Nanobody mutations against a SleB cell wall hydrolase domain

The target is a cell wall hydrolase SleB domain-containing protein, possibly shown here as a single domain. The binder is a nanobody (VHH), and its site spans neighbouring loops and helix ends on the target. All structures and outcomes here are computed rather than measured, so any effect on binding may be mistaken.

Target sequence: MLIQGAILCLAMNIYHEARGEPVKGQIAVGTVTMNRANWDVKEICPVVYAPKQFSWTSLHKHPHRHPPQHDKSWQRAQRLAQWIVEGKLADVTKGATFFHAHSARPAWRHAFQRTVVIGNHVFYASR

Starting nanobody: DVQLQASGGGSVQAGGSLRLSCVASQNLSNVENRGWYRQVPGSQRERVALIYGDRTNYAGSVEGRFTISRDNAKNSIYLQMNNLKPEDSAVYYCRAVLSTEYWGQGTQVTVSS

Residues are numbered sequentially along each chain, not by an antibody scheme. One side of the site holds the target's Asn38, Trp39, Asp40 and Val41, and the other runs from Val85 to Asp91. All mutations are in the nanobody, and each round is compared with the running best, initially the starting design.

1. What does Asn30Lys/Tyr52Asn/Thr56Ala do, given that Tyr52 in CDR2 packs against and hydrogen-bonds to the target's Trp39, Asn30 in CDR1 grazes its Lys88, and Thr56 in CDR2 has no steady contact? Result: The set is predicted to destabilize the complex greatly, leaving no reliable binding pose. Small, polar asparagine may cover the tryptophan poorly, and the new lysine may repel Lys88, but the effects cannot be separated.

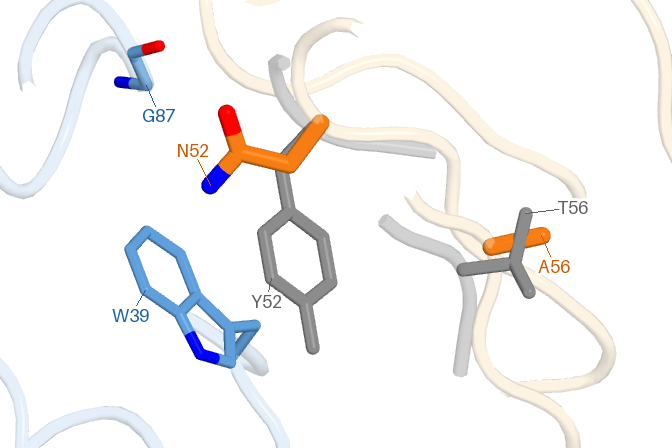
Tyr52Asn/Thr56Ala overlaid on the earlier pose near the target's Trp39 and Gly87, with old side chains gray, new ones orange and target residues blue. In every panel, a dashed line is a polar contact in that particular model; some don't hold up in repeat predictions, and the text doesn't count them.

2. Arg55 in CDR2 lies against the target's Asp91 and forms a salt bridge with it. How does Arg55Gln fare? Result: The modelled interface deteriorates sharply, and the nanobody has no convincing placement. Neutral glutamine cannot form a salt bridge, which this version of CDR2 probably relies on.

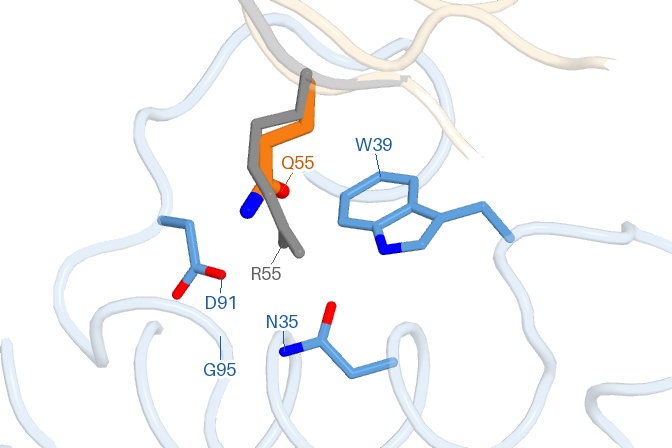
Arg55Gln overlaid on the earlier pose, with the target's Asn35, Trp39 and Asp91.

3. Val97 in CDR3 brushes the target's Ile3, Val85 and Glu86. What follows from Val97Met? Result: A large destabilization is predicted, with no trustworthy pose. Methionine is also hydrophobic but longer and more flexible, so the space may suit a compact side chain, or valine may help shape the loop.

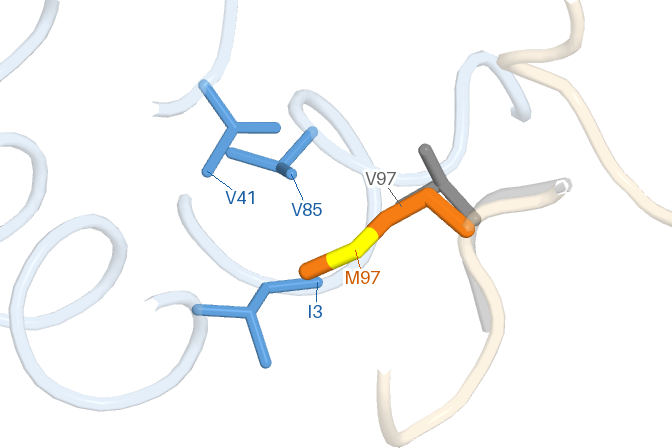
Val97Met overlaid on the earlier pose, with the target's Ile3, Val41 and Val85.

4. Asn33 in CDR1 hydrogen-bonds to the backbone of the target's Val85, rests on Glu86 and shares a backbone hydrogen bond with it. What is the effect of Asn33Met? Result: The modelled interface deteriorates severely, and no dependable pose remains. Asparagine's short amide is well suited to bonding with exposed backbone, and methionine offers no equivalent, which likely explains the loss.

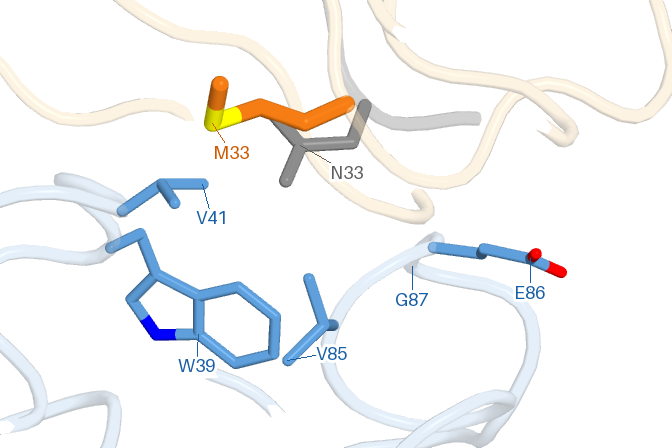
Asn33Met overlaid on the earlier pose, with the target's Val85, Glu86 and Gly87.

5. What happens with Leu98Glu, where the CDR3 leucine only skims the target's Ile3, Gln82 and Glu86? Result: It is predicted to destabilize the complex greatly, and the pose becomes uncertain. A negative charge near Glu86 could be unfavorable, though such faint contacts do not establish the cause.

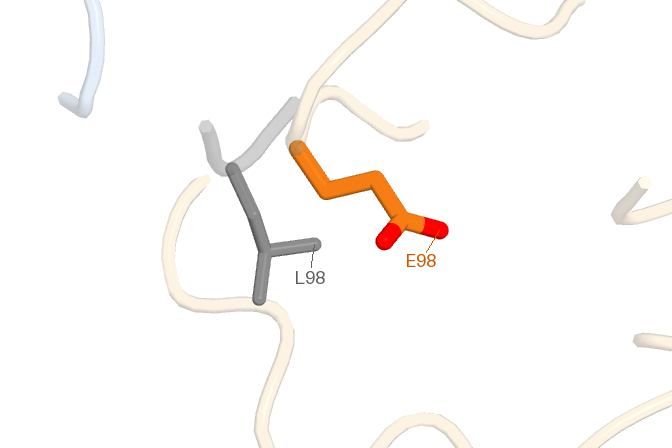
Leu98Glu, with no target residue close enough to be drawn.

6. Asn57 in CDR2 rests on the target's Asn38, while Leu98 and Ser99 in CDR3 graze its Ile3, Gln82 and Glu86. How does Asn57Arg/Leu98Ala/Ser99Phe compare? Result: The modelled interface deteriorates badly, with no credible pose. Arginine and phenylalanine are much bulkier than the residues they replace and may crowd the site, but no single mutation can be blamed.

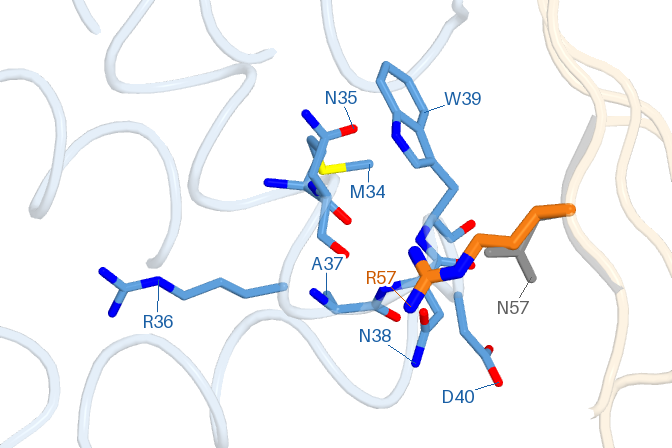
Asn57Arg overlaid on the earlier pose, with the target's Asn38, Trp39 and Asp40.

7. What comes of Asn33Phe/Leu50Phe/Tyr52Phe, when Asn33 bonds to the target's backbone at Val85 and Glu86, Leu50 in CDR2 packs against its Trp39, and Tyr52 both packs and hydrogen-bonds there? Result: Together they are predicted to destabilize the complex strongly, leaving no settled pose. The asparagine amide and tyrosine hydroxyl are removed, and the added rings may crowd the tryptophan. Losing Asn33 could be enough, judging by round 4.

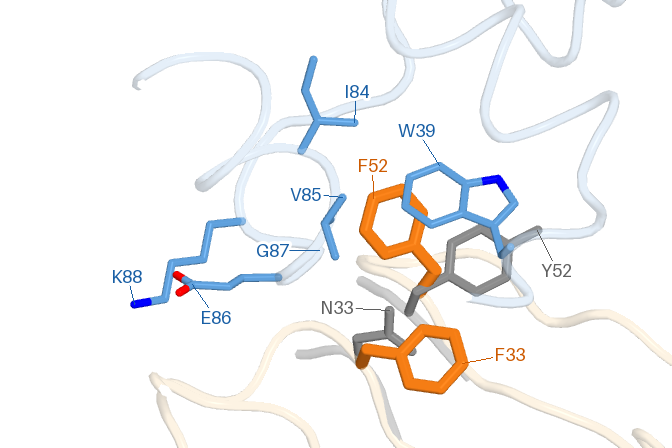
Asn33Phe/Tyr52Phe overlaid on the earlier pose, with the target's Trp39, Val85 and Glu86.

8. Tyr52 offers the target's Trp39 a ring to pack against and a hydrogen bond. What does Tyr52Ile do? Result: The modelled interface improves greatly, and this becomes the running best. Ile52 still packs against Trp39, without the hydrogen bond. A compact, branched hydrophobic side chain apparently fits the tryptophan well enough to outweigh that loss.

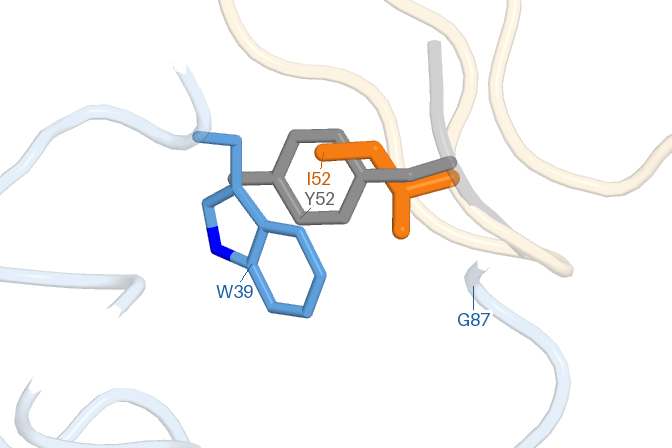
Tyr52Ile beside the target's Trp39 and Gly87.

9. With Ile52 in place, Asn33 still bonds to the target's backbone at Val85 and Glu86, while Leu98 and Ser99 lightly touch the region around its Ile3, Gln82 and Glu86. How does Asn33Ala/Leu98Val/Ser99Gly fare? Result: The prediction is a large destabilization, without a reliable pose. Alanine cannot supply a side-chain hydrogen bond and glycine may loosen CDR3, either of which could contribute.

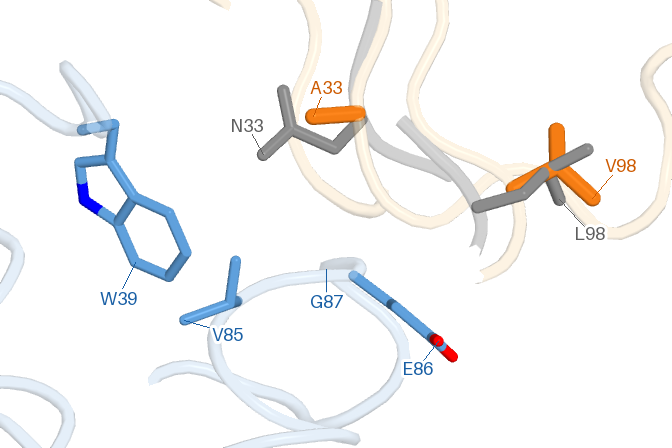
Asn33Ala/Leu98Val overlaid on the earlier pose, with the target's Trp39, Val85 and Glu86.

10. Gly53 in CDR2 grazes the target's Gly87, Arg55 now simply rests on its Asp91, and Thr100 in CDR3 brushes its Ile3. What is the effect of Gly53His/Arg55Gln/Thr100Leu? Result: This set is predicted to stabilize the complex and becomes the running best. His53 lies along the target's Lys88, Leu89 and Ala90, hydrogen-bonds to the Lys88 backbone and pairs its own backbone with that of Gly87. Gln55 bonds to the Asp91 backbone, and Leu100 skims Met1, Leu2 and Ile3. Elsewhere, the nanobody's Tyr37 gains bonds to the backbone of Asn38 and Trp39, and its Val97 settles on Val85, while its Asn33 loses the backbone bond with Glu86. Closer pairing with the target's backbone plausibly drives the gain, though no mutation is isolated. Unlike in round 2, glutamine replaces an arginine that has no salt bridge to lose, which may be why it is tolerated.

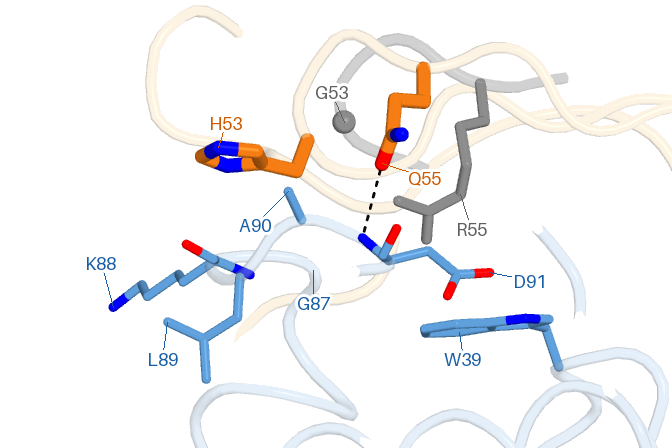
Gly53His/Arg55Gln beside the target's Trp39 and its stretch from Gly87 to Asp91.

11. Leu98 makes only glancing contact with the target's Ile3 and Glu86. What follows from Leu98Ile? Result: The modelled interface deteriorates sharply, and the pose is no longer dependable. The contacts do not explain this, although isoleucine branches closer to the backbone and might alter the shape of CDR3.

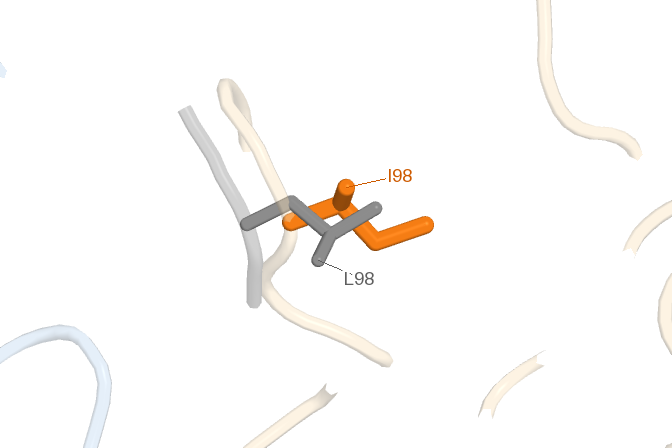
Leu98Ile overlaid on the earlier pose, with no target residue near enough to be drawn.

12. What does Leu100Gln do, given that Leu100 only skims the target's Met1, Leu2 and Ile3? Result: The modelled interface improves, making this the running best. Gln100 packs against Met1. Glutamine may suit this edge of the site because it can reach the methionine while its polar tip remains comfortable in water.

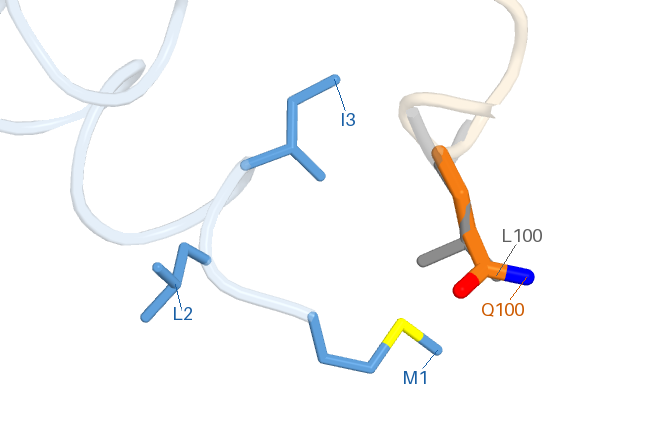
Leu100Gln beside the target's Met1, Leu2 and Ile3.

13. Ile52 packs against the target's Trp39 and Gly87, Leu98 grazes its Ile3 and Glu86, and Ser99 brushes Ile3. How does Ile52Leu/Leu98Pro/Ser99Thr compare? Result: It is predicted to destabilize the complex greatly. Leu52 keeps Trp39 but loses Gly87, while Pro98 and Thr99 make only faint contacts. The nanobody's His53 loses its bond to the Lys88 backbone and its packing on Leu89, and its Val97 comes off Val85. Leucine's different branching may unsettle CDR2, or proline may distort CDR3.

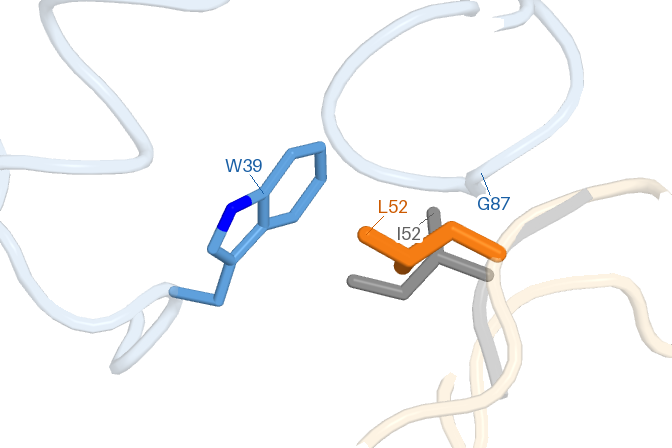
Ile52Leu beside the target's Trp39 and Gly87.

14. What happens when Leu98, in light contact with the target's Ile3 and Glu86, undergoes Leu98Ser? Result: The modelled interface is about as good as before, and the running best keeps leucine. Ser98 grazes the same residues. The backbone of the nanobody's Asn30 gains a hydrogen bond to Lys88 and its Gln55 packs against Asp91, while its Glu32 leaves Lys88 and its Ile52 leaves Gly87. These shifts seem to balance, suggesting that position 98 does not need hydrophobic bulk.

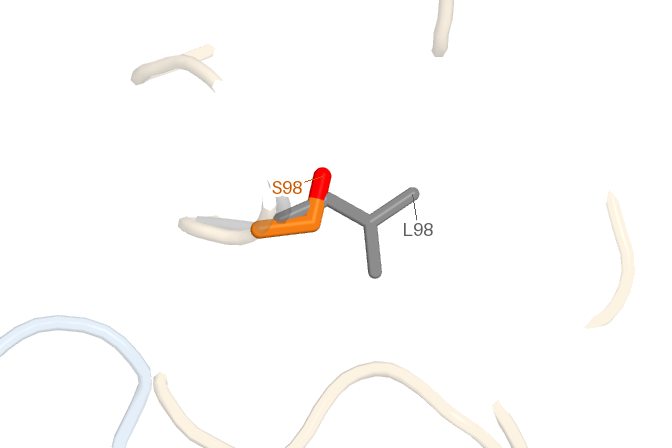
Leu98Ser, with no target residue within drawing range.

15. In CDR1, Asn30 has no steady contact and Glu32 lies against the target's Gly87 and Lys88, while Leu98 skims its Ile3 and Glu86. What comes of Asn30Ser/Glu32Tyr/Leu98Ser? Result: The modelled interface deteriorates greatly, and the nanobody shifts position. Tyr32 packs against Trp39, Val85 and Gly87 and bonds to the Val85 backbone, Ser98 brushes Val41, and Ser30 has no steady partner. The nanobody's Glu101 gains a salt bridge with Lys42, but its Asn33 and Tyr37 lose their bonds to the Val85 and Trp39 backbones, respectively, and its Arg45 loses a salt bridge with Asp40. The tyrosine's new contacts may come at the expense of established ones.

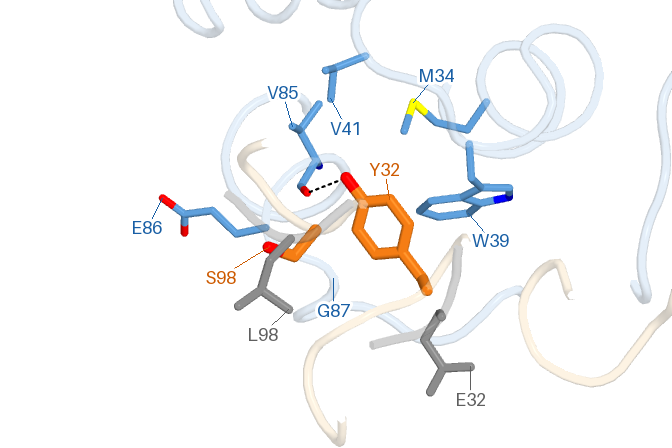
Glu32Tyr/Leu98Ser with the old binder overlaid on the new pose, showing the target's Trp39, Val41, Val85 and Gly87.

16. What does Glu32Tyr do alone, replacing the glutamate that rests on the target's Gly87 and Lys88? Result: It is predicted to destabilize the complex severely, with no convincing pose. The ring may be too bulky here, and a negative charge near the lysine is lost. This makes tyrosine a likely cause of the decline in round 15.

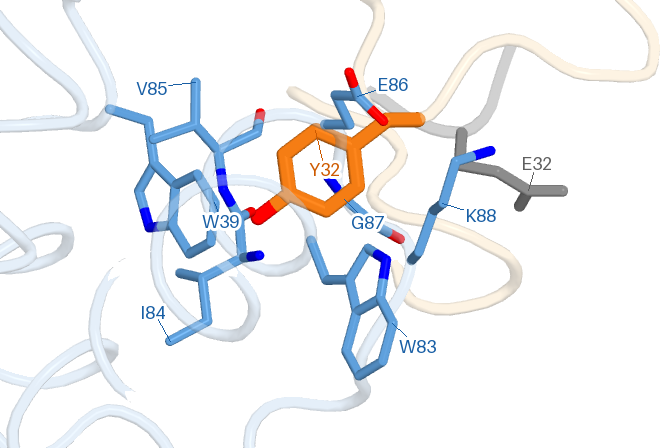
Glu32Tyr overlaid on the earlier pose, with the target's Trp39, Gly87 and Lys88.

17. Asn33 bonds to the backbone of the target's Val85, Ile52 packs against its Trp39 and Gly87, and Val97 rests on Val85. How does Asn33Tyr/Ile52Phe/Val97Ile fare? Result: The modelled interface deteriorates drastically, and no trustworthy pose emerges. Each replacement is larger, so crowding is plausible, as is the loss of asparagine's hydrogen bond.

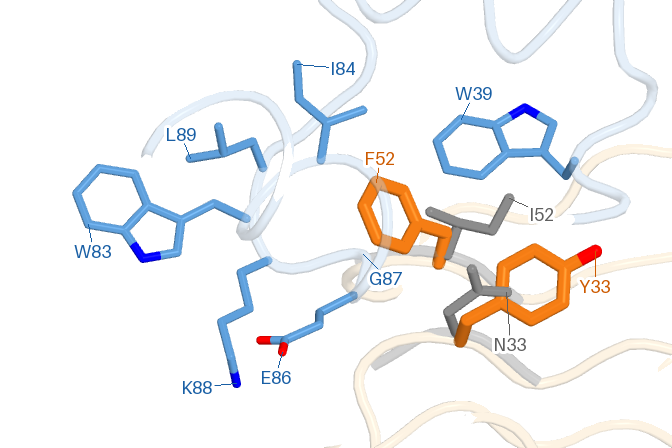
Asn33Tyr/Ile52Phe overlaid on the earlier pose, with the target's Trp39, Glu86 and Gly87.

18. Glu32 lies against the target's Gly87 and Lys88, Ser99 grazes its Ile3, and Glu101 in CDR3 rests on its Val41 near the like-charged Asp40. What is the effect of Glu32Leu/Ser99Tyr/Glu101Ser? Result: A large destabilization is predicted, and the pose is unreliable. Any relief of repulsion near Asp40 may be outweighed by lost packing, the removal of Glu32 or the bulk of Tyr99.

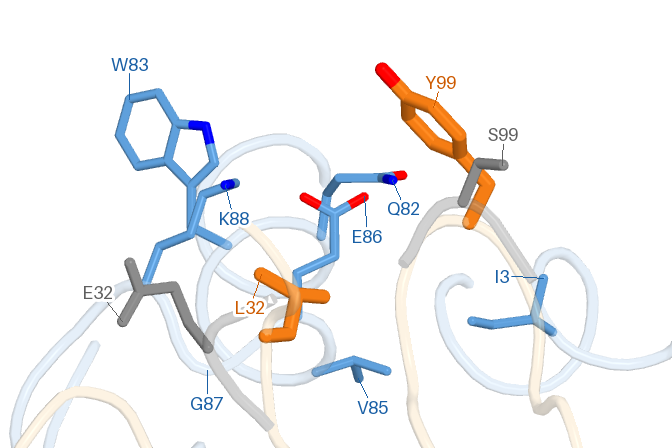
Glu32Leu/Ser99Tyr overlaid on the earlier pose, with the target's Ile3, Glu86, Gly87 and Lys88.

The best design overall comes from round 12 and carries Tyr52Ile/Gly53His/Arg55Gln/Thr100Gln. Its interface is modelled with confidence and is predicted to be far better than that of the starting nanobody.

Final nanobody: DVQLQASGGGSVQAGGSLRLSCVASQNLSNVENRGWYRQVPGSQRERVALIIHDQTNYAGSVEGRFTISRDNAKNSIYLQMNNLKPEDSAVYYCRAVLSQEYWGQGTQVTVSS

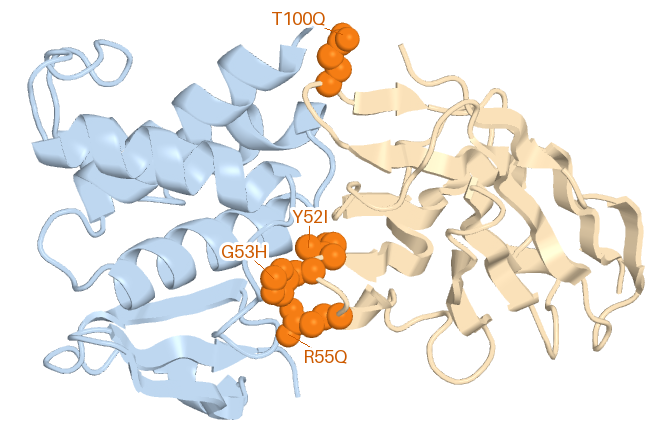
The whole final complex, with the target pale blue, the binder pale orange and side chains that differ from the start as orange spheres.

What does this target want from a binder? The predictions favor compact hydrophobic packing surrounded by hydrogen bonds to the target's backbone. The nanobody's Leu50 and Ile52 cover the target's Trp39, with isoleucine at 52 the clearest single gain, and its Val97 rests on Val85. Its polar Asn33, His53 and Gln55 bond to backbone between Val85 and Asp91, although Gln55 is favored only alongside the other changes. On the other side, the nanobody's framework Tyr37 and CDR3 Arg95 bond to backbone around Trp39, and its framework Arg45 and Arg47 meet Asp40 and Asn38, respectively, though none of these is mutated here. At the edges, the predictions favor keeping Glu32 beside the target's Lys88 and placing glutamine at 100 against its Met1.

The predictions argue against tyrosine at 32, replacing Asn33, methionine at 97, and removing Arg55 while it holds a salt bridge. Added aromatic bulk also fares poorly, though mostly in combinations. Even the lightly engaged position 98 needs care, as it accepts leucine or serine in the models but not glutamate or isoleucine.